# Reshaping a minibinder against an EthD family reductase

The target is an EthD family reductase from Actinomycetota, possibly one domain of a larger protein. Its binding site spans helices, strands and a loop, with hydrophobic side chains bordered by charged ones.

Target sequence: MYRVIVLYDEEPDTDSYAEHVEVCERVPNGVFRYGKVTGAPMGEPTHAYYAEWEFADKNAFDTAVRSDEFMATGKDAYKRGFPQPKVEFVELD

Starting minibinder, 94 residues: SLSSSSRYARVAQVVASALRELGLDASPVEEIALELEGEGAEEALVEHLSHYSEETILQIRAVGSFRLGDFDDEETRIFGRIFERALERHAARQ

Folding the sequences together gives this model.
């Protein structure tokens, strides 16, 4: 199983993010989930907002991250003035 | 034309920015942005990127996509094509 995770240092504007979600949901093969970072066990959390796509396998992941729909998500986030996120690829056991 | 030369330099700058964010050496790409134009710049970017692992090429593309917000359609197309070609060339070496 694969995920693309997105971590923002600041909470994006709620209404603007709701519109951004529609763009993110166009990414093929993935289940998109998002929400606030609510805390950390020690001190303050290092990020404020979280998003992910879940993909069933490597082929689904590879198709998605190569797609125009995925590239459009980054472009859309930038246009909306969201902070630049950390973006990580995760393989789950 | 000037618009075309400017597009490849802007694409190279986005690639360099993505490399820096990932802690990778951006200097070769910064040199491409300064020294090459058009199809020569594209070829040099493709060749350079093709030497990373498949996952790293895809990660550079993912990070770079968050830097395309003021690109026109042609700049966006050039960016996407460079990564497609880099992945193809990488695969051909395996």
């Amino acid at each position: 199983m694969y995920r693309v995770i997105v971590l923002y240092d600041e909470e994006p504007d709620t209404d603007s993010y709701a519109e951004h979600v529609e763009v993110c949901e166009r990414v093929p093969n993935g289940v998109f989930r998002y929400g606030k970072v609510t805390g950390a066990p020690m001190g303050e959390p290092t990020h404020a907002y979280y998003a992910e796509w879940e993909f069933a396998d490597k082929n689904a992941f590879d198709t998605a991250v190569r797609s125009d729909e995925f590239m459009a998500t980054g472009k859309d986030a930038y246009k909306r003035g969201f902070p630049q996120p950390k973006v990580e690829f995760v393989e789950l056991d | 034309s000037l618009s075309s030369s400017s597009r490849y330099a802007r694409v190279a700058q986005v690639v360099a920015s993505a490399l820096r964010e990932l802690g990778l050496d951006a200097s070769p790409v910064e040199e491409i942005a300064l020294e090459l134009e058009g199809e020569g710049a594209e070829e040099a970017l493709v060749e350079h990127l093709s030497h990373y692992s498949e996952e790293t090429i895809l990660q550079i593309r993912a990070v770079g996509s968050f830097r395309l917000g003021d690109f026109d359609d042609e700049e966006t197309r050039i960016f996407g094509r460079i990564f497609e070609r880099a992945l193809e060339r990488h695969a051909a070496r395996q």

Every structure and binding effect described here is computed, and none is measured.

The binder initially lays its fourth helix across target Val65, Phe70, Met71 and Phe89, supported by the following loop and fifth helix. Each trial makes one or two swaps in the reference, the best design so far, and only improvements carry forward.

## The loop and its flanking helices

Trial 1 puts valine in place of Asp70 in the binder's loop. Predicted binding resembles that of the reference. Aspartate only grazes target Tyr78, whereas valine rests against it, but binder Arg61 loses its packing with target Arg66. A new hydrophobic contact need not bring a net gain, and Asp70 stays.

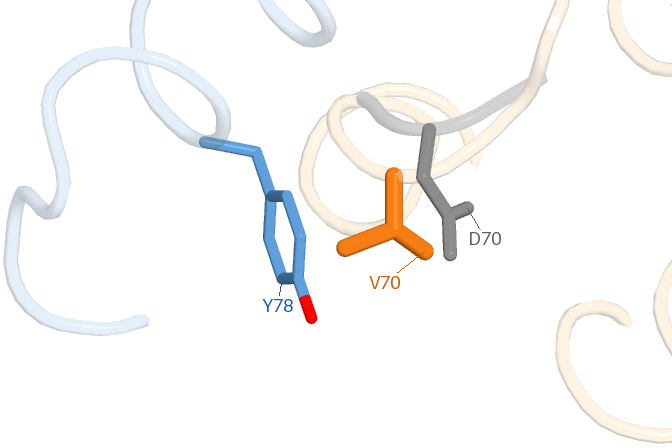
Valine (orange) in place of binder Asp70 (gray), with target Tyr78 (blue). Here and below, any dashes link polar atoms that lie close in one sampled model; the text follows the consensus of the predictions, so the two can differ.

Trial 2 puts histidine in place of binder Ser65 and glutamate in place of Phe71. The variant is expected to lose much of its affinity. In the reference, the serine lies against target Met71, and both residues hydrogen-bond through their backbones to target Lys75. The variant has no reliable bound structure, so crowding by histidine is only a guess.

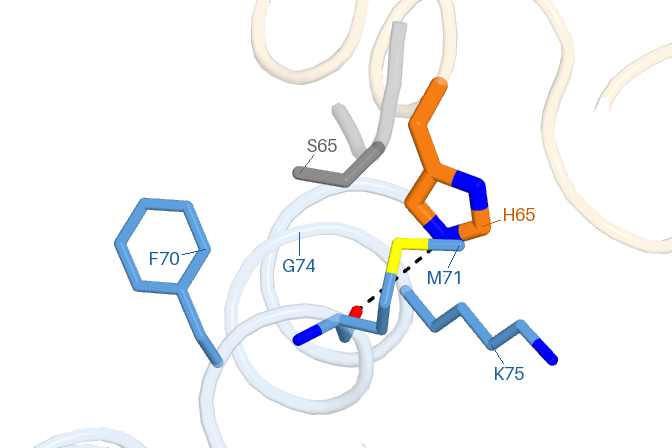
Histidine in place of binder Ser65, with target Phe70, Met71, Gly74 and Lys75.

Trial 3 tries tyrosine in place of Gly69 in the binder's loop. The modelled interface is plausibly less stable. Glycine only skims target Lys75, Tyr78 and Lys79. A bulky ring may fit this loop poorly, though the variant's placement is too uncertain to tell.

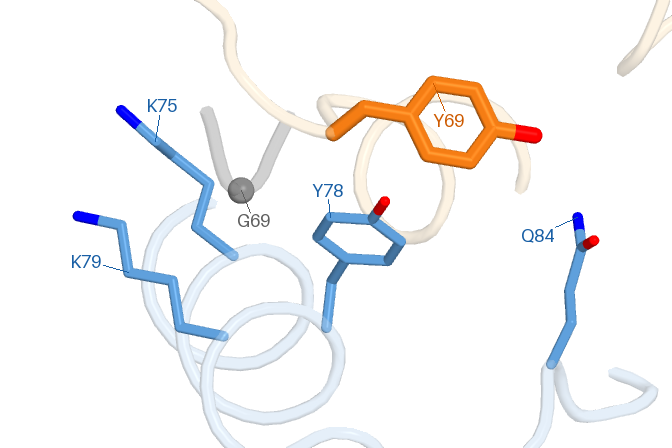
Tyrosine in place of binder Gly69, with target Lys75, Tyr78 and Lys79.

Trial 4 pairs asparagine in place of binder Gln59 with valine in place of Phe79. Our model estimates that the pair diminishes binding. The glutamine, on the fourth helix, meets target Phe89, while the phenylalanine, on the fifth, meets target Met71. The shorter replacements may fail to reach these partners, but no dependable structure shows which matters.

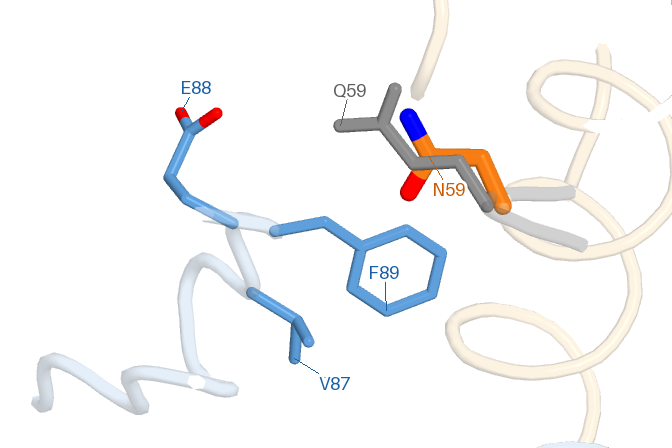
Asparagine in place of binder Gln59, with target Val87, Glu88 and Phe89.

For trial 5, introduce valine in place of binder Arg61 and leucine in place of Ala62, and you get a predicted decline in binding. The arginine hydrogen-bonds to the backbone of target Val65 and Arg66, and the alanine nestles against target Phe70 and Phe89. Valine's side chain cannot make those bonds and leucine needs more room, but the variant cannot be positioned well enough to test either explanation.

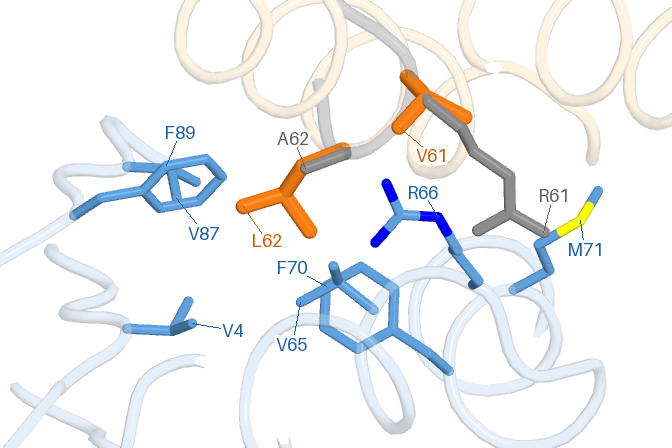
Valine and leucine in place of binder Arg61 and Ala62, with target Val65, Arg66, Phe70 and Phe89.

## The fifth helix

Trial 6 puts methionine in place of binder Phe83. Computed binding far surpasses that of the reference, still the starting design. Neither side chain keeps a contact with the target. Elsewhere, target Arg66 trades its salt bridge with binder Glu54 for one with binder Glu84.

Flexible methionine may let the binder's helices settle differently, although the contacts alone do not explain so large a gain. The Met83 variant becomes the reference.

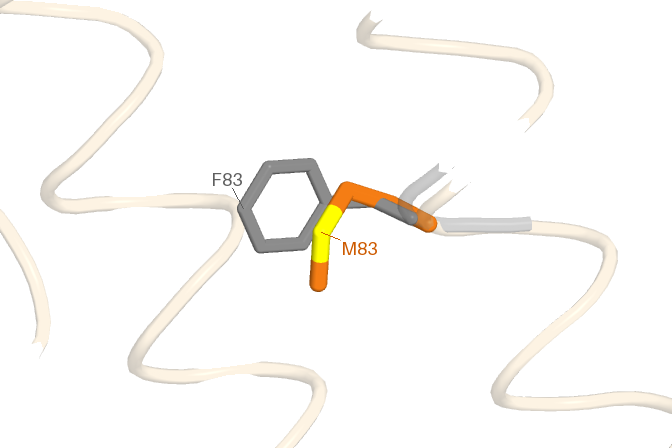
Methionine in place of binder Phe83, with no target residue near enough to show.

## Along the fourth helix

Trial 7 tries valine in place of binder Phe66. The variant is predicted to lose a great deal of affinity. The ring spans target Gly74, Pro85 and Val87, whereas valine reaches only the proline. The smaller side chain probably leaves this hydrophobic surface poorly covered, and its branching near the backbone is also less suited to a helix.

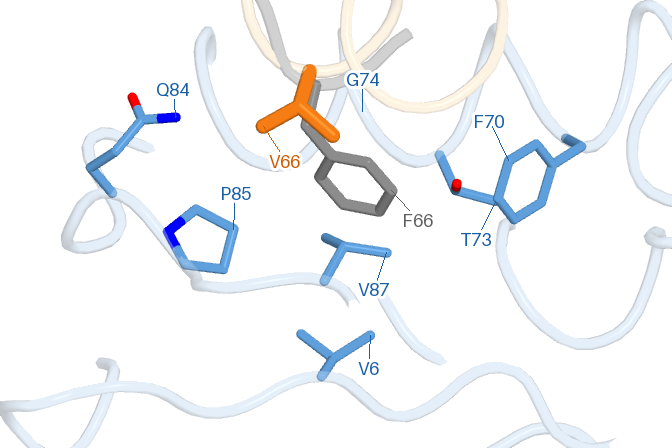
Valine in place of binder Phe66, with target Gly74, Pro85 and Val87.

Trial 8 combines isoleucine in place of binder Glu55 with tyrosine in place of Arg67. The computed interface is plausibly more stable. Isoleucine, like glutamate, merely brushes target Phe89. Tyrosine keeps arginine's packing against target Gln84 and adds a hydrogen bond to it.

Binder Glu21 also gains a hydrogen bond to that glutamine, and binder Phe66 shifts from target Gly74 and Val87 toward Tyr78 and Gln84. Neither swap can take sole credit, and both carry forward.

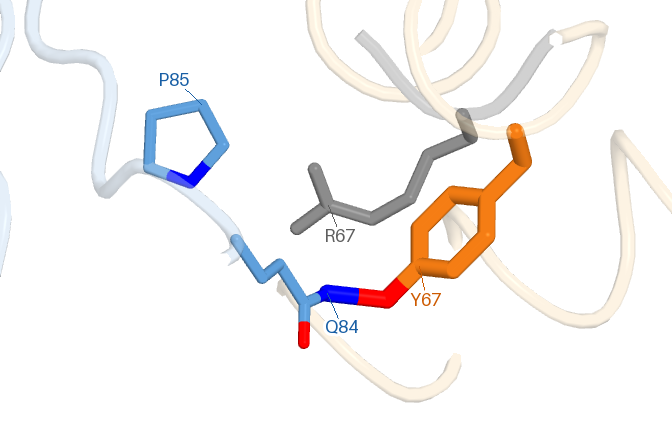
Tyrosine in place of binder Arg67, with target Gln84 and Pro85.

Trial 9 puts serine in place of binder Ala26 and leucine in place of Gln59. By our model's estimate, binding hardly changes. Position 26, on the second helix, has no lasting target contact either way, and leucine leans on target Phe89 as glutamine does. Binder Glu21 gains packing with target Gln84 to no evident benefit, and the reference stands.

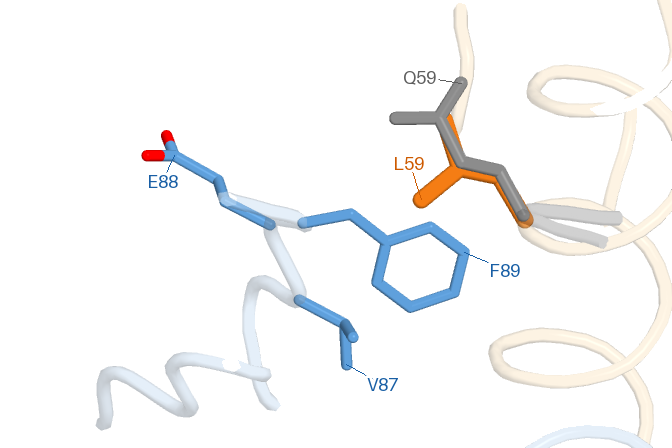
Leucine in place of binder Gln59, with target Val87, Glu88 and Phe89.

For trial 10, introduce serine in place of binder Glu54, again with leucine in place of Gln59, and you get no real shift in predicted binding. Leucine still meets target Phe89. Serine gives up a salt bridge with target Lys58 but also removes a negative charge near target Asp62, so the effects may cancel. Neither swap is kept.

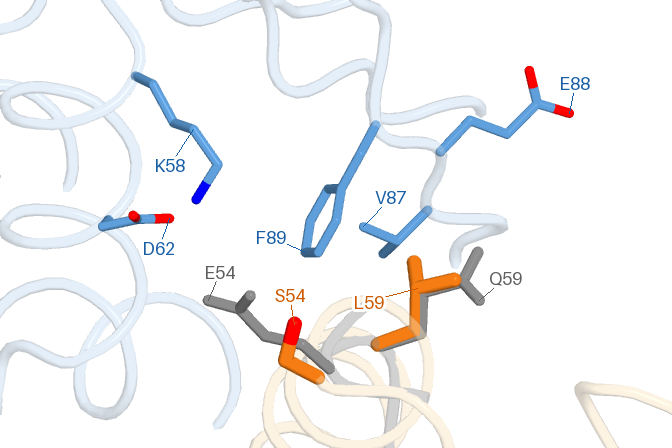
Serine and leucine in place of binder Glu54 and Gln59, with target Lys58, Asp62 and Phe89.

Trial 11 puts alanine in place of Glu21 on the binder's first helix and phenylalanine in place of Arg61 on its fourth. Modelled binding surpasses that of the reference. Alanine surrenders a hydrogen bond to target Gln84 and a salt bridge with target Lys86. Phenylalanine loses arginine's hydrogen bonds to the target backbone, but covers target Val65 as well as Arg66 and Met71.

Among other shifts, binder Ile55 and Leu58 now reach the target's own Phe61, and the leucine leaves target Phe89. Hydrophobic packing may outweigh the lost polar bonds, which must compete with water. The swaps enter the reference together, their separate contributions unknown.

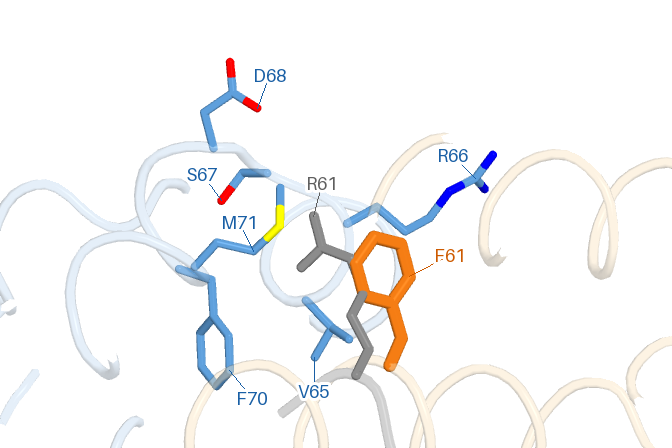
Phenylalanine in place of binder Arg61, with target Val65, Arg66 and Met71.

## The loop facing target Lys75 and Tyr78

Trial 12 tries aspartate in place of binder Phe71. The variant is expected to lose affinity sharply. The backbone hydrogen bond to target Lys75 disappears, and although binder Asp70 gains contact with target Lys79, binder Leu58 and Val63 lose packing farther away. The ring may brace the loop so that its backbone faces the target, which would also fit the result with glutamate in trial 2.

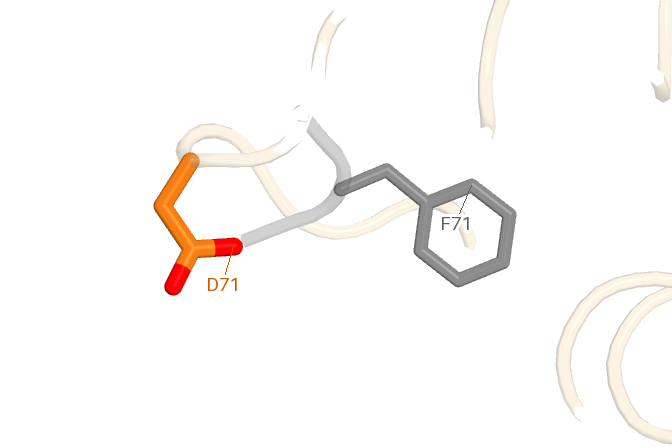
Aspartate in place of binder Phe71, with the old binder overlaid on the new pose and no target residue near enough to show.

Trial 13 puts methionine in place of binder Gly69. The modelled interface is plausibly as stable as before. Methionine settles against target Tyr78, which glycine hardly reaches. As in trial 1, covering this tyrosine brings no clear reward. Gly69 stays, though the loop apparently does not require glycine.

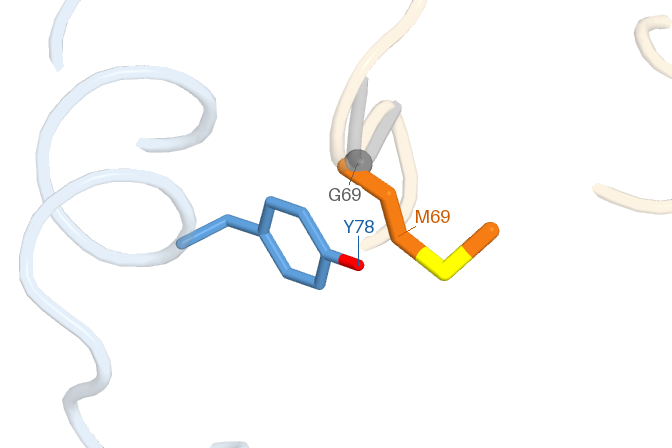
Methionine in place of binder Gly69, with target Tyr78.

## The central patch and its edges

Trial 14 combines tyrosine in place of binder Ser65 with asparagine in place of Tyr67. Our model estimates greatly diminished binding. Asparagine hydrogen-bonds to target Gln84 instead of packing against it. The new tyrosine touches target Phe70 and Met71 as serine does, but binder Phe61 and Phe79 both lose that methionine. A large residue at 65 may displace its neighbours, consistent with trial 2, though neither trial isolates the position.

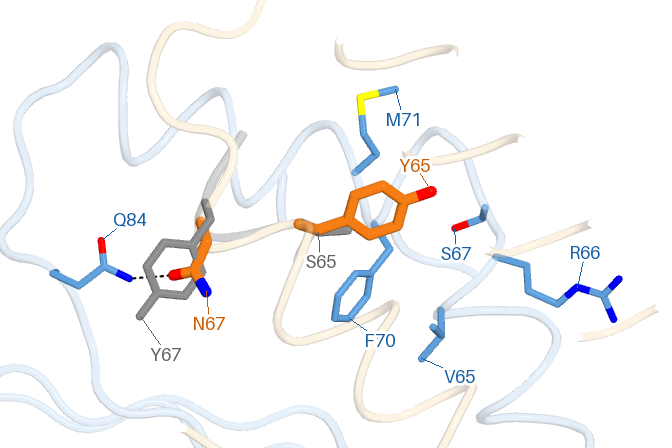
Tyrosine and asparagine in place of binder Ser65 and Tyr67, with target Phe70, Met71 and Gln84.

For trial 15, introduce leucine in place of binder Ala62, this time alone, and you get a steep decline in computed binding. Both side chains touch target Val65, Phe70 and Phe89. Around them, some earlier contacts return, but binder Ile55 loses target Phe61 and binder Val63 loses target Phe89. Alanine probably fills the available space already, so leucine would force the helix to sit differently.

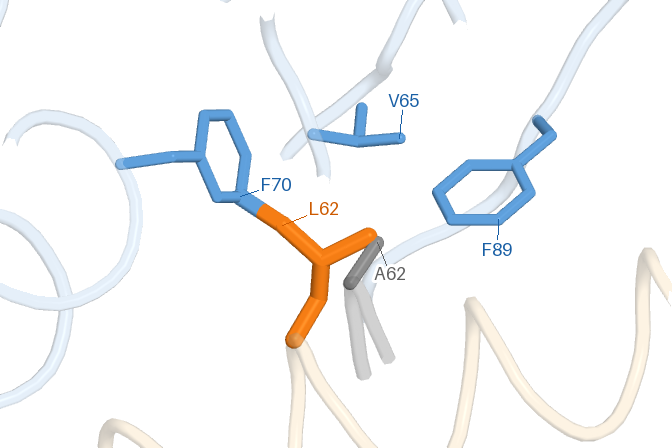
Leucine in place of binder Ala62, with target Val65, Phe70 and Phe89.

Trial 16 puts arginine back in place of binder Tyr67, with valine in place of Ile82. Predicted binding is much like that of the reference, which is retained. Arginine keeps the packing with target Gln84 and hydrogen-bonds to it, while binder Phe66 loses its backbone bond there. Neither residue at 82 holds a target contact. The result cautions against crediting tyrosine alone for trial 8.

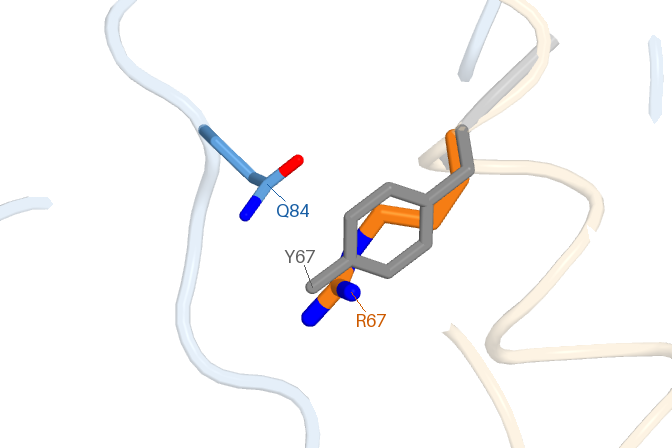
Arginine in place of binder Tyr67, with target Gln84.

Trial 17 pairs valine in place of binder Gln59 with tyrosine in place of Gly69. The variant is predicted to lose much of its affinity. Valine maintains contact with target Phe89, and tyrosine gains target Tyr78. However, binder Phe66 loses target Trp53 and its backbone bond to target Gln84, and binder Tyr67 stops packing against that glutamine. The new ring may disturb the adjacent helix end, in keeping with trial 3, but valine could contribute too.

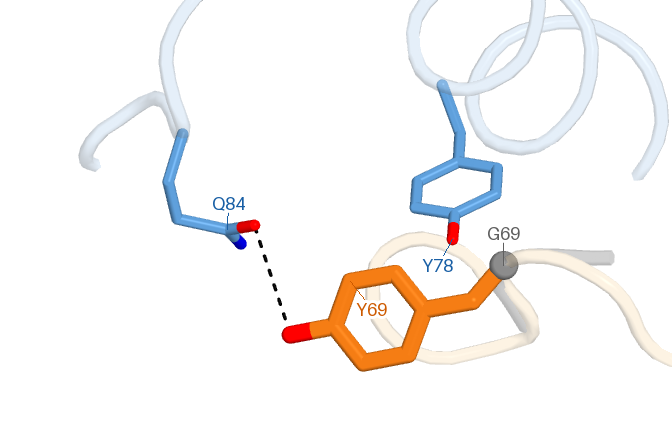
Tyrosine in place of binder Gly69, with target Tyr78 and Gln84.

## The whole interface

The best design comes from trial 11 and carries Ala21, Ile55, Phe61, Tyr67 and Met83. It is predicted to bind far better than the start, and its interface is modelled with confidence.

Final sequence: SLSSSSRYARVAQVVASALRALGLDASPVEEIALELEGEGAEEALVEHLSHYSEITILQIFAVGSFYLGDFDDEETRIFGRIMERALERHAARQ

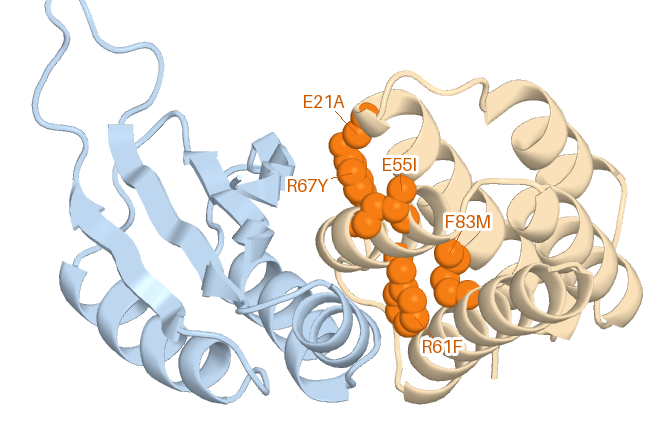
The final complex, with the target pale blue, the binder pale orange and side chains that differ from the start as orange spheres.

The predictions favor a fourth helix that mixes large hydrophobic side chains with small ones. Binder Leu58 and Phe61 cover the target helix around Arg66, and binder Phe66 reaches target Trp53, Phe70, Pro85 and Val87. Between them, position 62 does best as alanine, and 65 should probably stay small, leaving binder Phe61 and Phe79 room to meet target Met71.

Behind that face, the predictions favor methionine at binder position 83 and phenylalanine at 71, though neither side chain packs against the target. The edges look more tolerant: binder position 59 accepts glutamine or leucine, 67 accepts tyrosine or arginine, and the salt bridges from 21 and 54 appear dispensable. The swaps to avoid, by these predictions, are added bulk at binder position 62 and probably 65, a small side chain at 66, tyrosine at 69 and an acidic residue at 71.